# Designing a nanobody against an Antrihabitans DUF3263 protein

The target, a DUF3263 domain-containing protein from Antrihabitans: MKNPENTSRLMLDFACSWRRFGGGPDEDIMVRFGLTAPEYFSRLEGIVKAGHHNLDEQTATEILKVCRRRLWTYRTGHDSLRAPA

The starting nanobody: QVQLVESGGGSVQAGGSLRLSCAASGRTVSDLQMAWFRQAPGKERENVAVIRSGSGSTYYAESVKGRFTISRDNAKNTVYLQMNSLKPEDTAVYYCAASSDTIYSGPEARDYDYWGQGTQVTVSS

Computed backbone of the complex, before any changes:
């Protein structure tokens, strides 16, 4: 996709679908967006915090939690999210 | 055409275990994204576990993570859901689902083209 706004919308749609499943597969993120998972979640966090999305507050909060958990995983070297059990 | 037949449902006390089976025909299960959904009375159908085509990577809803395991046996063309540490809130009709569209094979019900008839799981306290 050549339009940055369209790419952001596609990233949000993907995040919405996977938000309760740990945020989505790394391989899908690469195929769909050409991004590594750390790059994707860093950008996704920025998009949601900027507030130019049509997400309800609960969905936005869930996506931000996923972003924080995934980014924490990469910084600490852990392979999986720890909370919840 | 894919046909899915669930089995293994039943009644169990809380803390118990059950194993559901989903026998597939028409296509090889490793070529499909397969999932288990459940629907409790008065609630919307929800995805609980996904197994990816090819790689077999697995994904779980937070409510079942650590208790449920999805797996497949390619020789029997069957997908399983091992359910441990069952709780009364796990009571539902469980459905096996399959999607052949790998571009849109997300976790939502609309991403799945093929469905079984369902098998009842009842967990008593």
């Amino acid at each position: 996709m050549k339009n940055p706004e369209n790419t952001s919308r596609l990233m949000l749609d993907f995040a919405c679908s996977w938000r309760r499943f740990g945020g989505g597969p790394d391989e899908d993120i690469m195929v769909r967006f050409g991004l590594t998972a750390p790059e994707y979640f860093s950008r996704l966090e920025g998009i949601v915090k900027a507030g130019h999305h049509n997400l309800d507050e609960q969905t936005a909060t869930e996506i931000l939690k996923v972003c924080r958990r995934r980014l924490w995983t990469y910084r600490t070297g852990h392979d999986s999210l720890r909370a919840p059990a | 055409q894919v046909q899915l037949v669930e089995s293994g449902g039943g009644s169990v006390q809380a803390g118990g275990s059950l194993r559901l089976s989903c026998a597939a025909s028409g296509r090889t299960v490793s070529d499909l994204q397969m999932a288990w959904f459940r629907q409790a009375p008065g609630k919307e159908r929800e995805n609980v576990a996904v197994i990816r085509s090819g790689s077999g990577s697995t994904y779980y809803a937070e409510s079942v993570k650590g208790r449920f395991t999805i797996s497949r046996d390619n020789a029997k063309n069957t997908v399983y859901l091992q359910m441990n540490s069952l709780k009364p809130e796990d009571t539902a009709v469980y459905y096996c689902a399959a999607s052949s569209d790998t571009i849109y094979s997300g976790p939502e019900a609309r991403d799945y083209d093929y469905w079984g008839q369902g098998t009842q799981v009842t967990v008593s306290s």

The site combines the target's helical residues D13, S17, W18, D28, V31 and R32 with its loop residues R20, F21, G22 and P25. In the binder's CDR2 loop, R52 forms a salt bridge with target D28, and Y59 lies against target W18 and P25. In CDR3, P107 rests on target S17, W18 and F21, while E108 hydrogen-bonds to target S17. From the binder's framework, N47 and A61 meet target F21, and E62 pairs with target R69.

All structures and binding effects here are computed, not measured. Mutations are always in the binder, and numbering runs sequentially along each chain instead of following an antibody scheme.

## CDR2 and CDR3 around target W18

Trial 1. What happens when R52->E + S55->R + Y59->K rearranges the charges in CDR2?

Result: The modelled interaction gets weaker than in the starting design, and no reliable pose emerges. Glutamate puts a negative charge where R52 paired with target D28, lysine replaces a ring that lay against target W18 and P25, and S55 had no steady contact to lose. Charge repulsion is plausible, but no single mutation can be blamed.

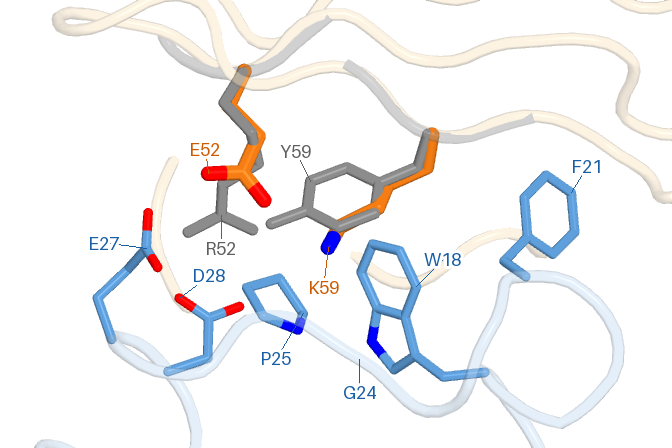
Y59->K and R52->E laid onto the earlier pose near target W18, P25 and D28, with old side chains gray, new ones orange and target residues blue. Only one of the repeated predictions is pictured each time, with dashes for its possible hydrogen bonds; only those that persist from model to model count as bonds in the text.

Trial 2. How does E108->G, which removes a CDR3 side chain, affect the design?

Result: Predicted binding is about the same, and the starting design remains the running best. Glutamate touched and hydrogen-bonded to target S17, whereas glycine makes no lasting contact. That bond seems to add little, perhaps because water can satisfy the same groups.

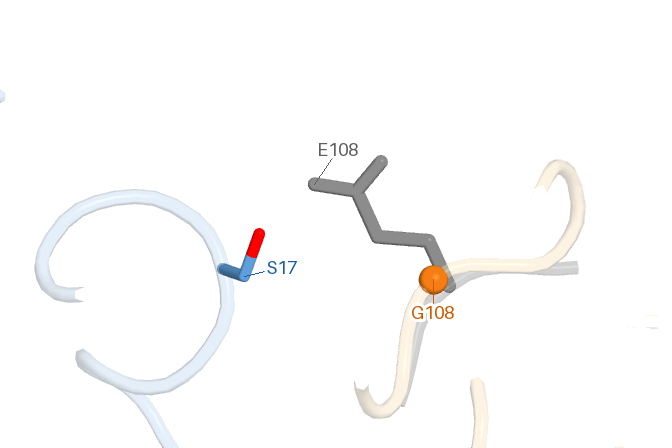
E108->G beside target S17.

Trial 3. What does P107->L do at the neighboring position?

Result: It is predicted to impair binding. Proline sat against target S17, W18 and F21, and the leucine variant cannot be placed with confidence. Leucine is also nonpolar, so proline's compact shape or its restraint on the backbone may be what matters.

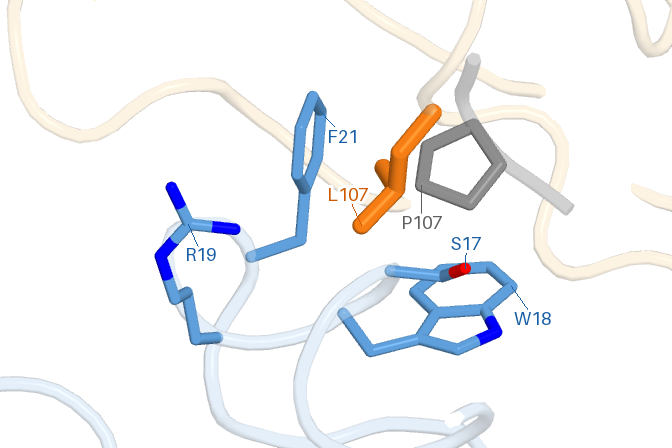
P107->L laid onto the earlier pose near target S17, W18 and F21.

Trial 4. What comes of changing both loops with S53->A + Y59->M + E108->A?

Result: The modelled interaction gets much stronger, and all three mutations enter the running best. M59 keeps tyrosine's contacts with target W18 and P25 and also reaches target F21. A108 only grazes target S17, without the hydrogen bond, and position 53 has no steady contact before or after. Flexible, nonpolar methionine may fit the aromatic patch well, but the gain belongs to the set as a whole.

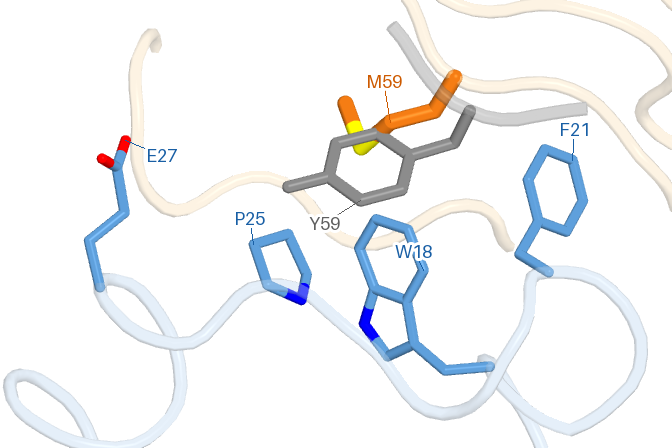
Y59->M beside target W18, F21 and P25.

Trial 5. How does the design respond to V50->L, which adds one carbon in CDR2?

Result: This is a better predicted binder and becomes the running best. Valine rested against target F21, while leucine lightly brushes both W18 and F21 on the target. Its different reach may suit the aromatic pair, though such faint contacts do not clearly explain the gain.

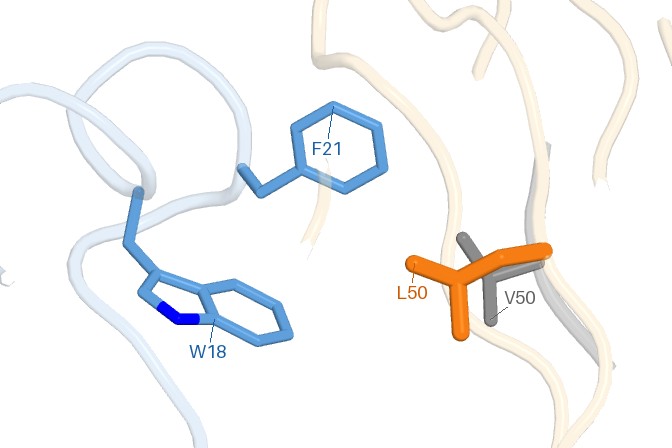
V50->L beside target W18 and F21.

Trial 6. What is the effect of A108->I, a larger nonpolar side chain?

Result: The mutation is predicted to impair binding. Isoleucine presses against target S17, which alanine hardly reached. A branched hydrocarbon may be a poor partner for a small polar serine, and more contact need not mean a better fit.

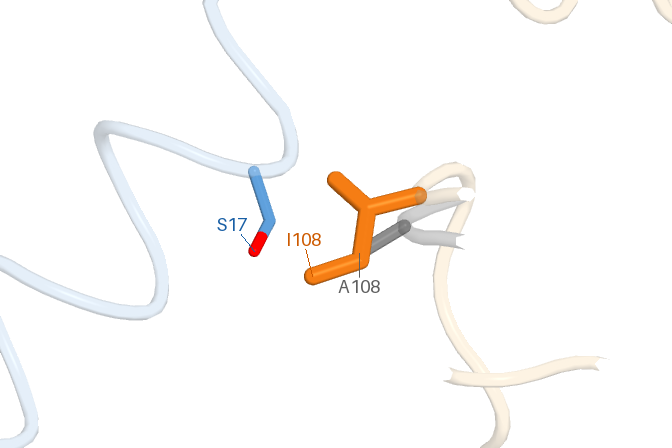
A108->I beside target S17.

## The loops facing target D28, V31 and S17

Trial 7. What happens with R52->N, which is polar but uncharged?

Result: The modelled interaction gets much weaker. Arginine formed the salt bridge with target D28, and the asparagine variant has no dependable pose. Asparagine can form hydrogen bonds, but probably lacks the reach and charge this position needs.

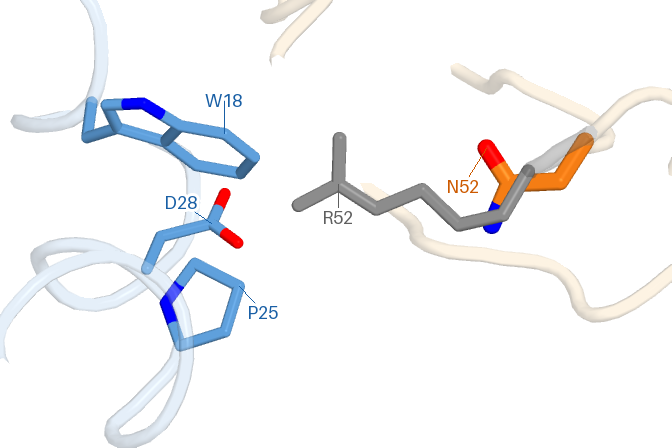
R52->N near target W18, P25 and D28.

Trial 8. How does CDR3 respond to G106->T?

Result: The variant is a far poorer predicted binder. Glycine only skimmed target W18, yet with threonine the placement becomes uncertain. Glycine fits tight spaces and allows unusual backbone angles, and either property could matter here.

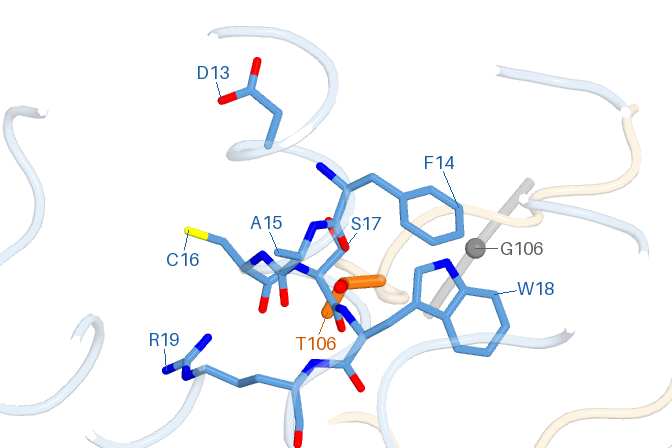
G106->T laid onto the earlier pose near target F14, S17 and W18.

Trial 9. What do the larger side chains of I103->F + G106->V + A108->Y bring?

Result: Together they are predicted to impair binding severely. The original residues made glancing contact with target V31, W18 and S17, respectively, and the variant has no trustworthy pose. Given trial 8, losing the glycine could be enough, but the three effects cannot be separated.

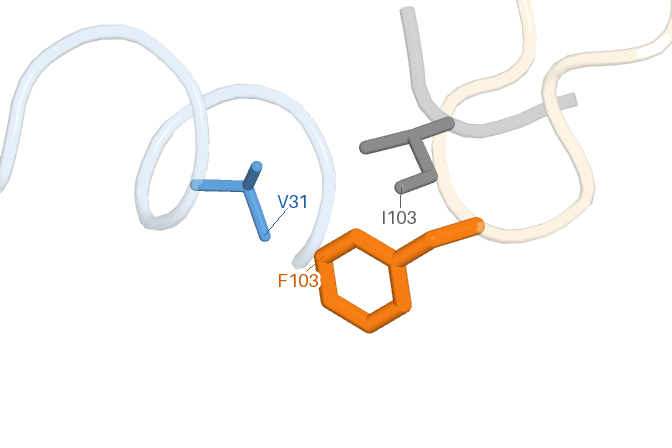
I103->F near target V31.

Trial 10. What follows from P107->I, which branches next to the backbone?

Result: The modelled interaction weakens sharply. Proline's fit against target S17, W18 and F21 gives way to an unresolved pose. As with leucine, a nonpolar chain appears unable to stand in for the ring.

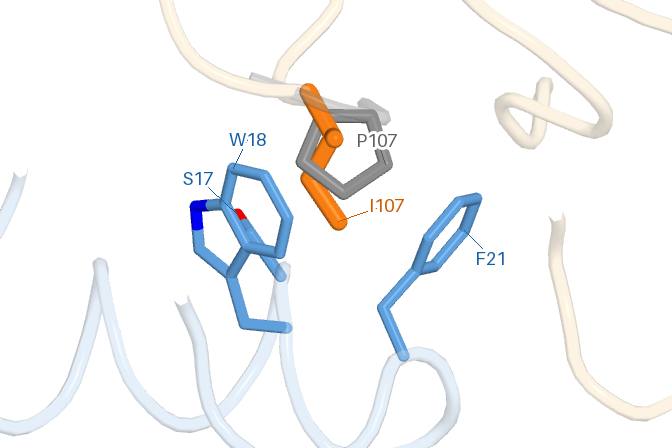
P107->I near target S17, W18 and F21.

Trial 11. How does A108->K, with its long, positively charged side chain, compare?

Result: It makes a poorer predicted binder. Lysine lies more fully against target S17 than alanine did, binder L50 settles against target W18, and binder Y104 against target D28. These added contacts do not explain the loss.

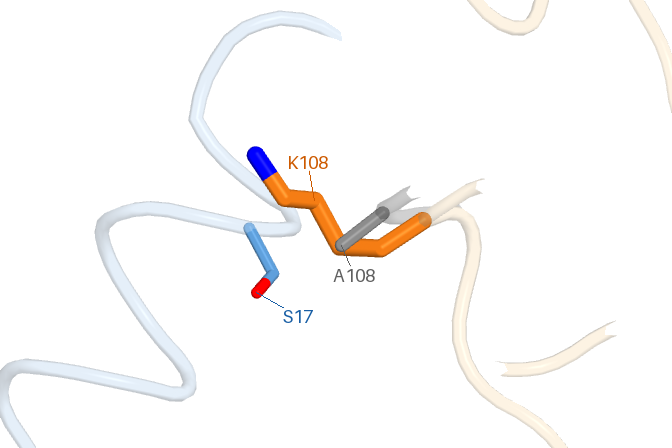
A108->K beside target S17.

Trial 12. What does R52->Q do, with an amide one carbon longer than asparagine's?

Result: It is predicted to impair binding greatly. Glutamine cannot reproduce the salt bridge with target D28, and no convincing pose is found. The extra length does not rescue a neutral amide, which points toward a need for charge.

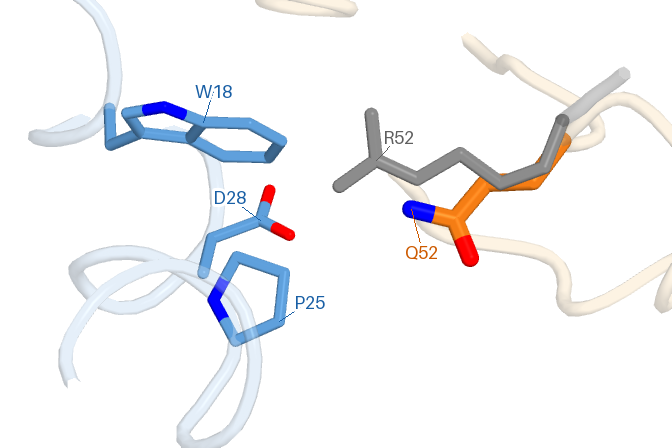
R52->Q near target W18, P25 and D28.

Trial 13. What happens when G106->F introduces an aromatic ring?

Result: The modelled interaction becomes far weaker. Glycine lay just within reach of target W18, and a ring might in principle stack there, but the variant has no well-defined placement. Crowding or a distorted loop would fit both this and the threonine result.

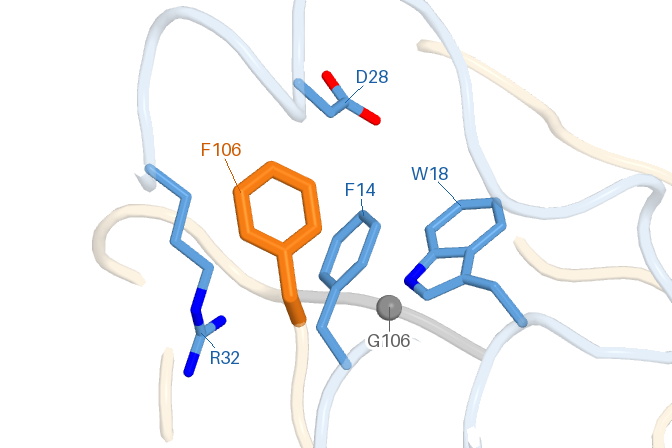
G106->F near target F14, W18, D28 and R32.

Trial 14. What is the effect of S105->A, which removes a hydroxyl group?

Result: The mutation is predicted to improve binding and joins the running best. Serine made faint contact with target W18 and D28, while alanine has no steady partner on the target. The contacts do not explain the gain, though shedding a poorly satisfied hydroxyl or adjusting the loop's shape might.

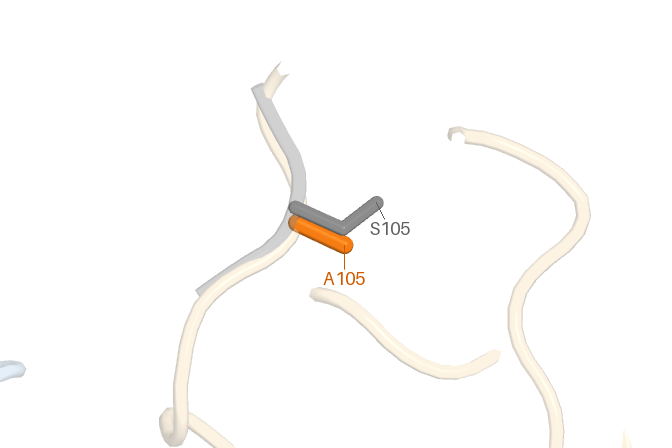
S105->A, with no target residue close enough to be drawn.

## Binder positions 52, 106 and 107

Trial 15. How does the nonpolar substitution R52->L fare?

Result: This is a much poorer predicted binder. The salt bridge with target D28 disappears, and the pose shifts, with leucine against target P25 and E27. Binder L50 gains contact with target W18, binder M59 meets target G24, and binder S57 hydrogen-bonds to target E27, while binder R110 loses its hydrogen bond to target S17. The new contacts apparently cannot make up for those lost.

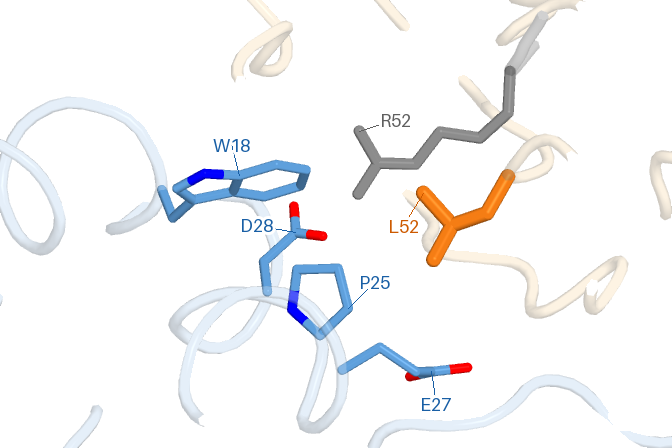
R52->L near target P25, E27 and D28.

Trial 16. What about P107->V, a residue close to proline in size?

Result: The modelled interaction gets weaker. Valine still meets target S17, W18 and F21, but binder M59 loses contact with target F21, and binder R110 no longer hydrogen-bonds to target S17. This suggests that proline also helps position other parts of the interface.

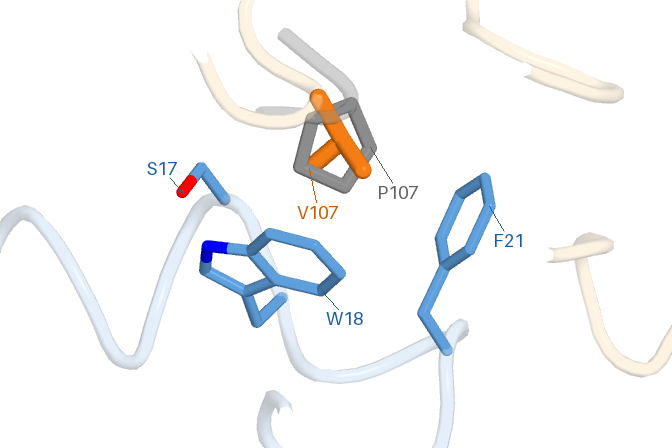
P107->V beside target S17, W18 and F21.

Trial 17. How does P107->I behave now that the binder carries A105?

Result: It is again predicted to impair binding severely. Where proline nestled against target S17, W18 and F21, isoleucine yields no reliable arrangement. The preference for proline holds with either serine or alanine at position 105.

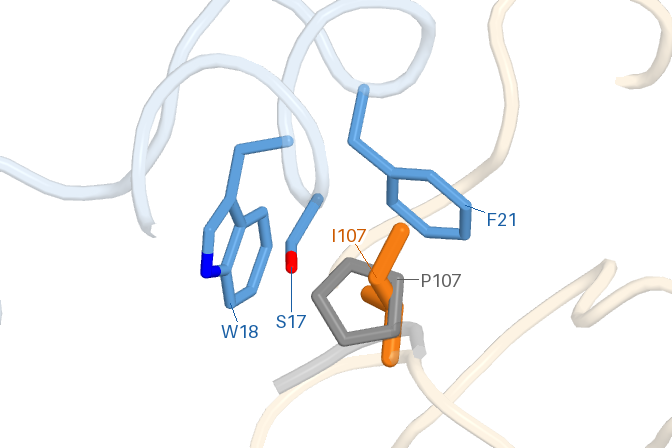
P107->I with target S17, W18 and F21.

Trial 18. And how does G106->F behave next to binder A105?

Result: Once more, the variant is a far poorer predicted binder. Glycine's light touch on target W18 is replaced by an uncertain pose, so the neighboring alanine does not seem to relieve the constraint on space or backbone shape.

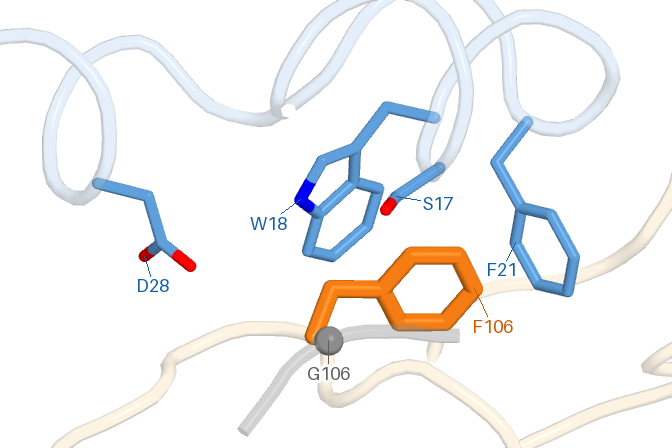
G106->F laid onto the earlier pose near target S17, W18, F21 and D28.

## The whole interface

The best design overall comes from trial 14. It carries V50->L + S53->A + Y59->M + S105->A + E108->A and is a far better predicted binder than the start, with a confidently modelled interface.

Its sequence: QVQLVESGGGSVQAGGSLRLSCAASGRTVSDLQMAWFRQAPGKERENVALIRAGSGSTMYAESVKGRFTISRDNAKNTVYLQMNSLKPEDTAVYYCAASSDTIYAGPAARDYDYWGQGTQVTVSS

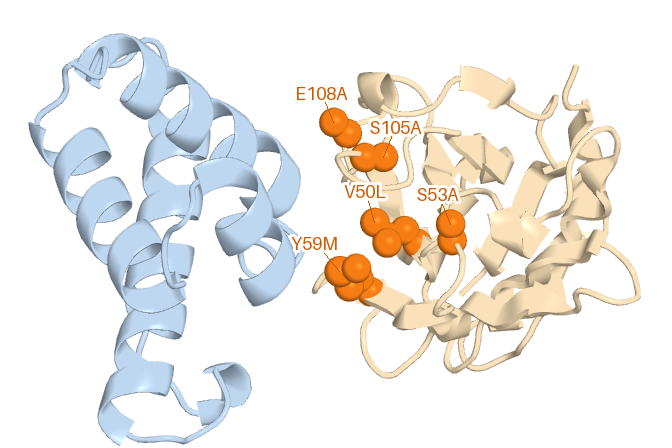
The final complex, with the target pale blue, the binder pale orange and the side chains that differ from the start as orange spheres.

The predictions favor a binder that covers target W18, F21 and P25 with nonpolar groups and offers a positive charge to target D28. Binder M59 and P107 cover that patch, framework N47 and A61 adjoin target F21, and binder R52 supplies the salt bridge. Around them, binder Y104 lies against target R32 and makes a backbone hydrogen bond with it, binder R110 hydrogen-bonds to target S17, and the backbones of binder E62 and target R20 share a hydrogen bond. No trial mutates these surrounding residues.

The clearest predicted preferences are arginine at binder position 52, glycine at 106 and proline at 107. Leucine at 50 and alanine at 105 each help as single mutations, whereas methionine at 59 and alanine at 53 and 108 are supported only as a group. The predictions argue against removing the positive charge at 52, adding bulk at 106, exchanging the ring at 107 for a branched chain, or replacing alanine at 108 with isoleucine or lysine, even when the change creates new contacts.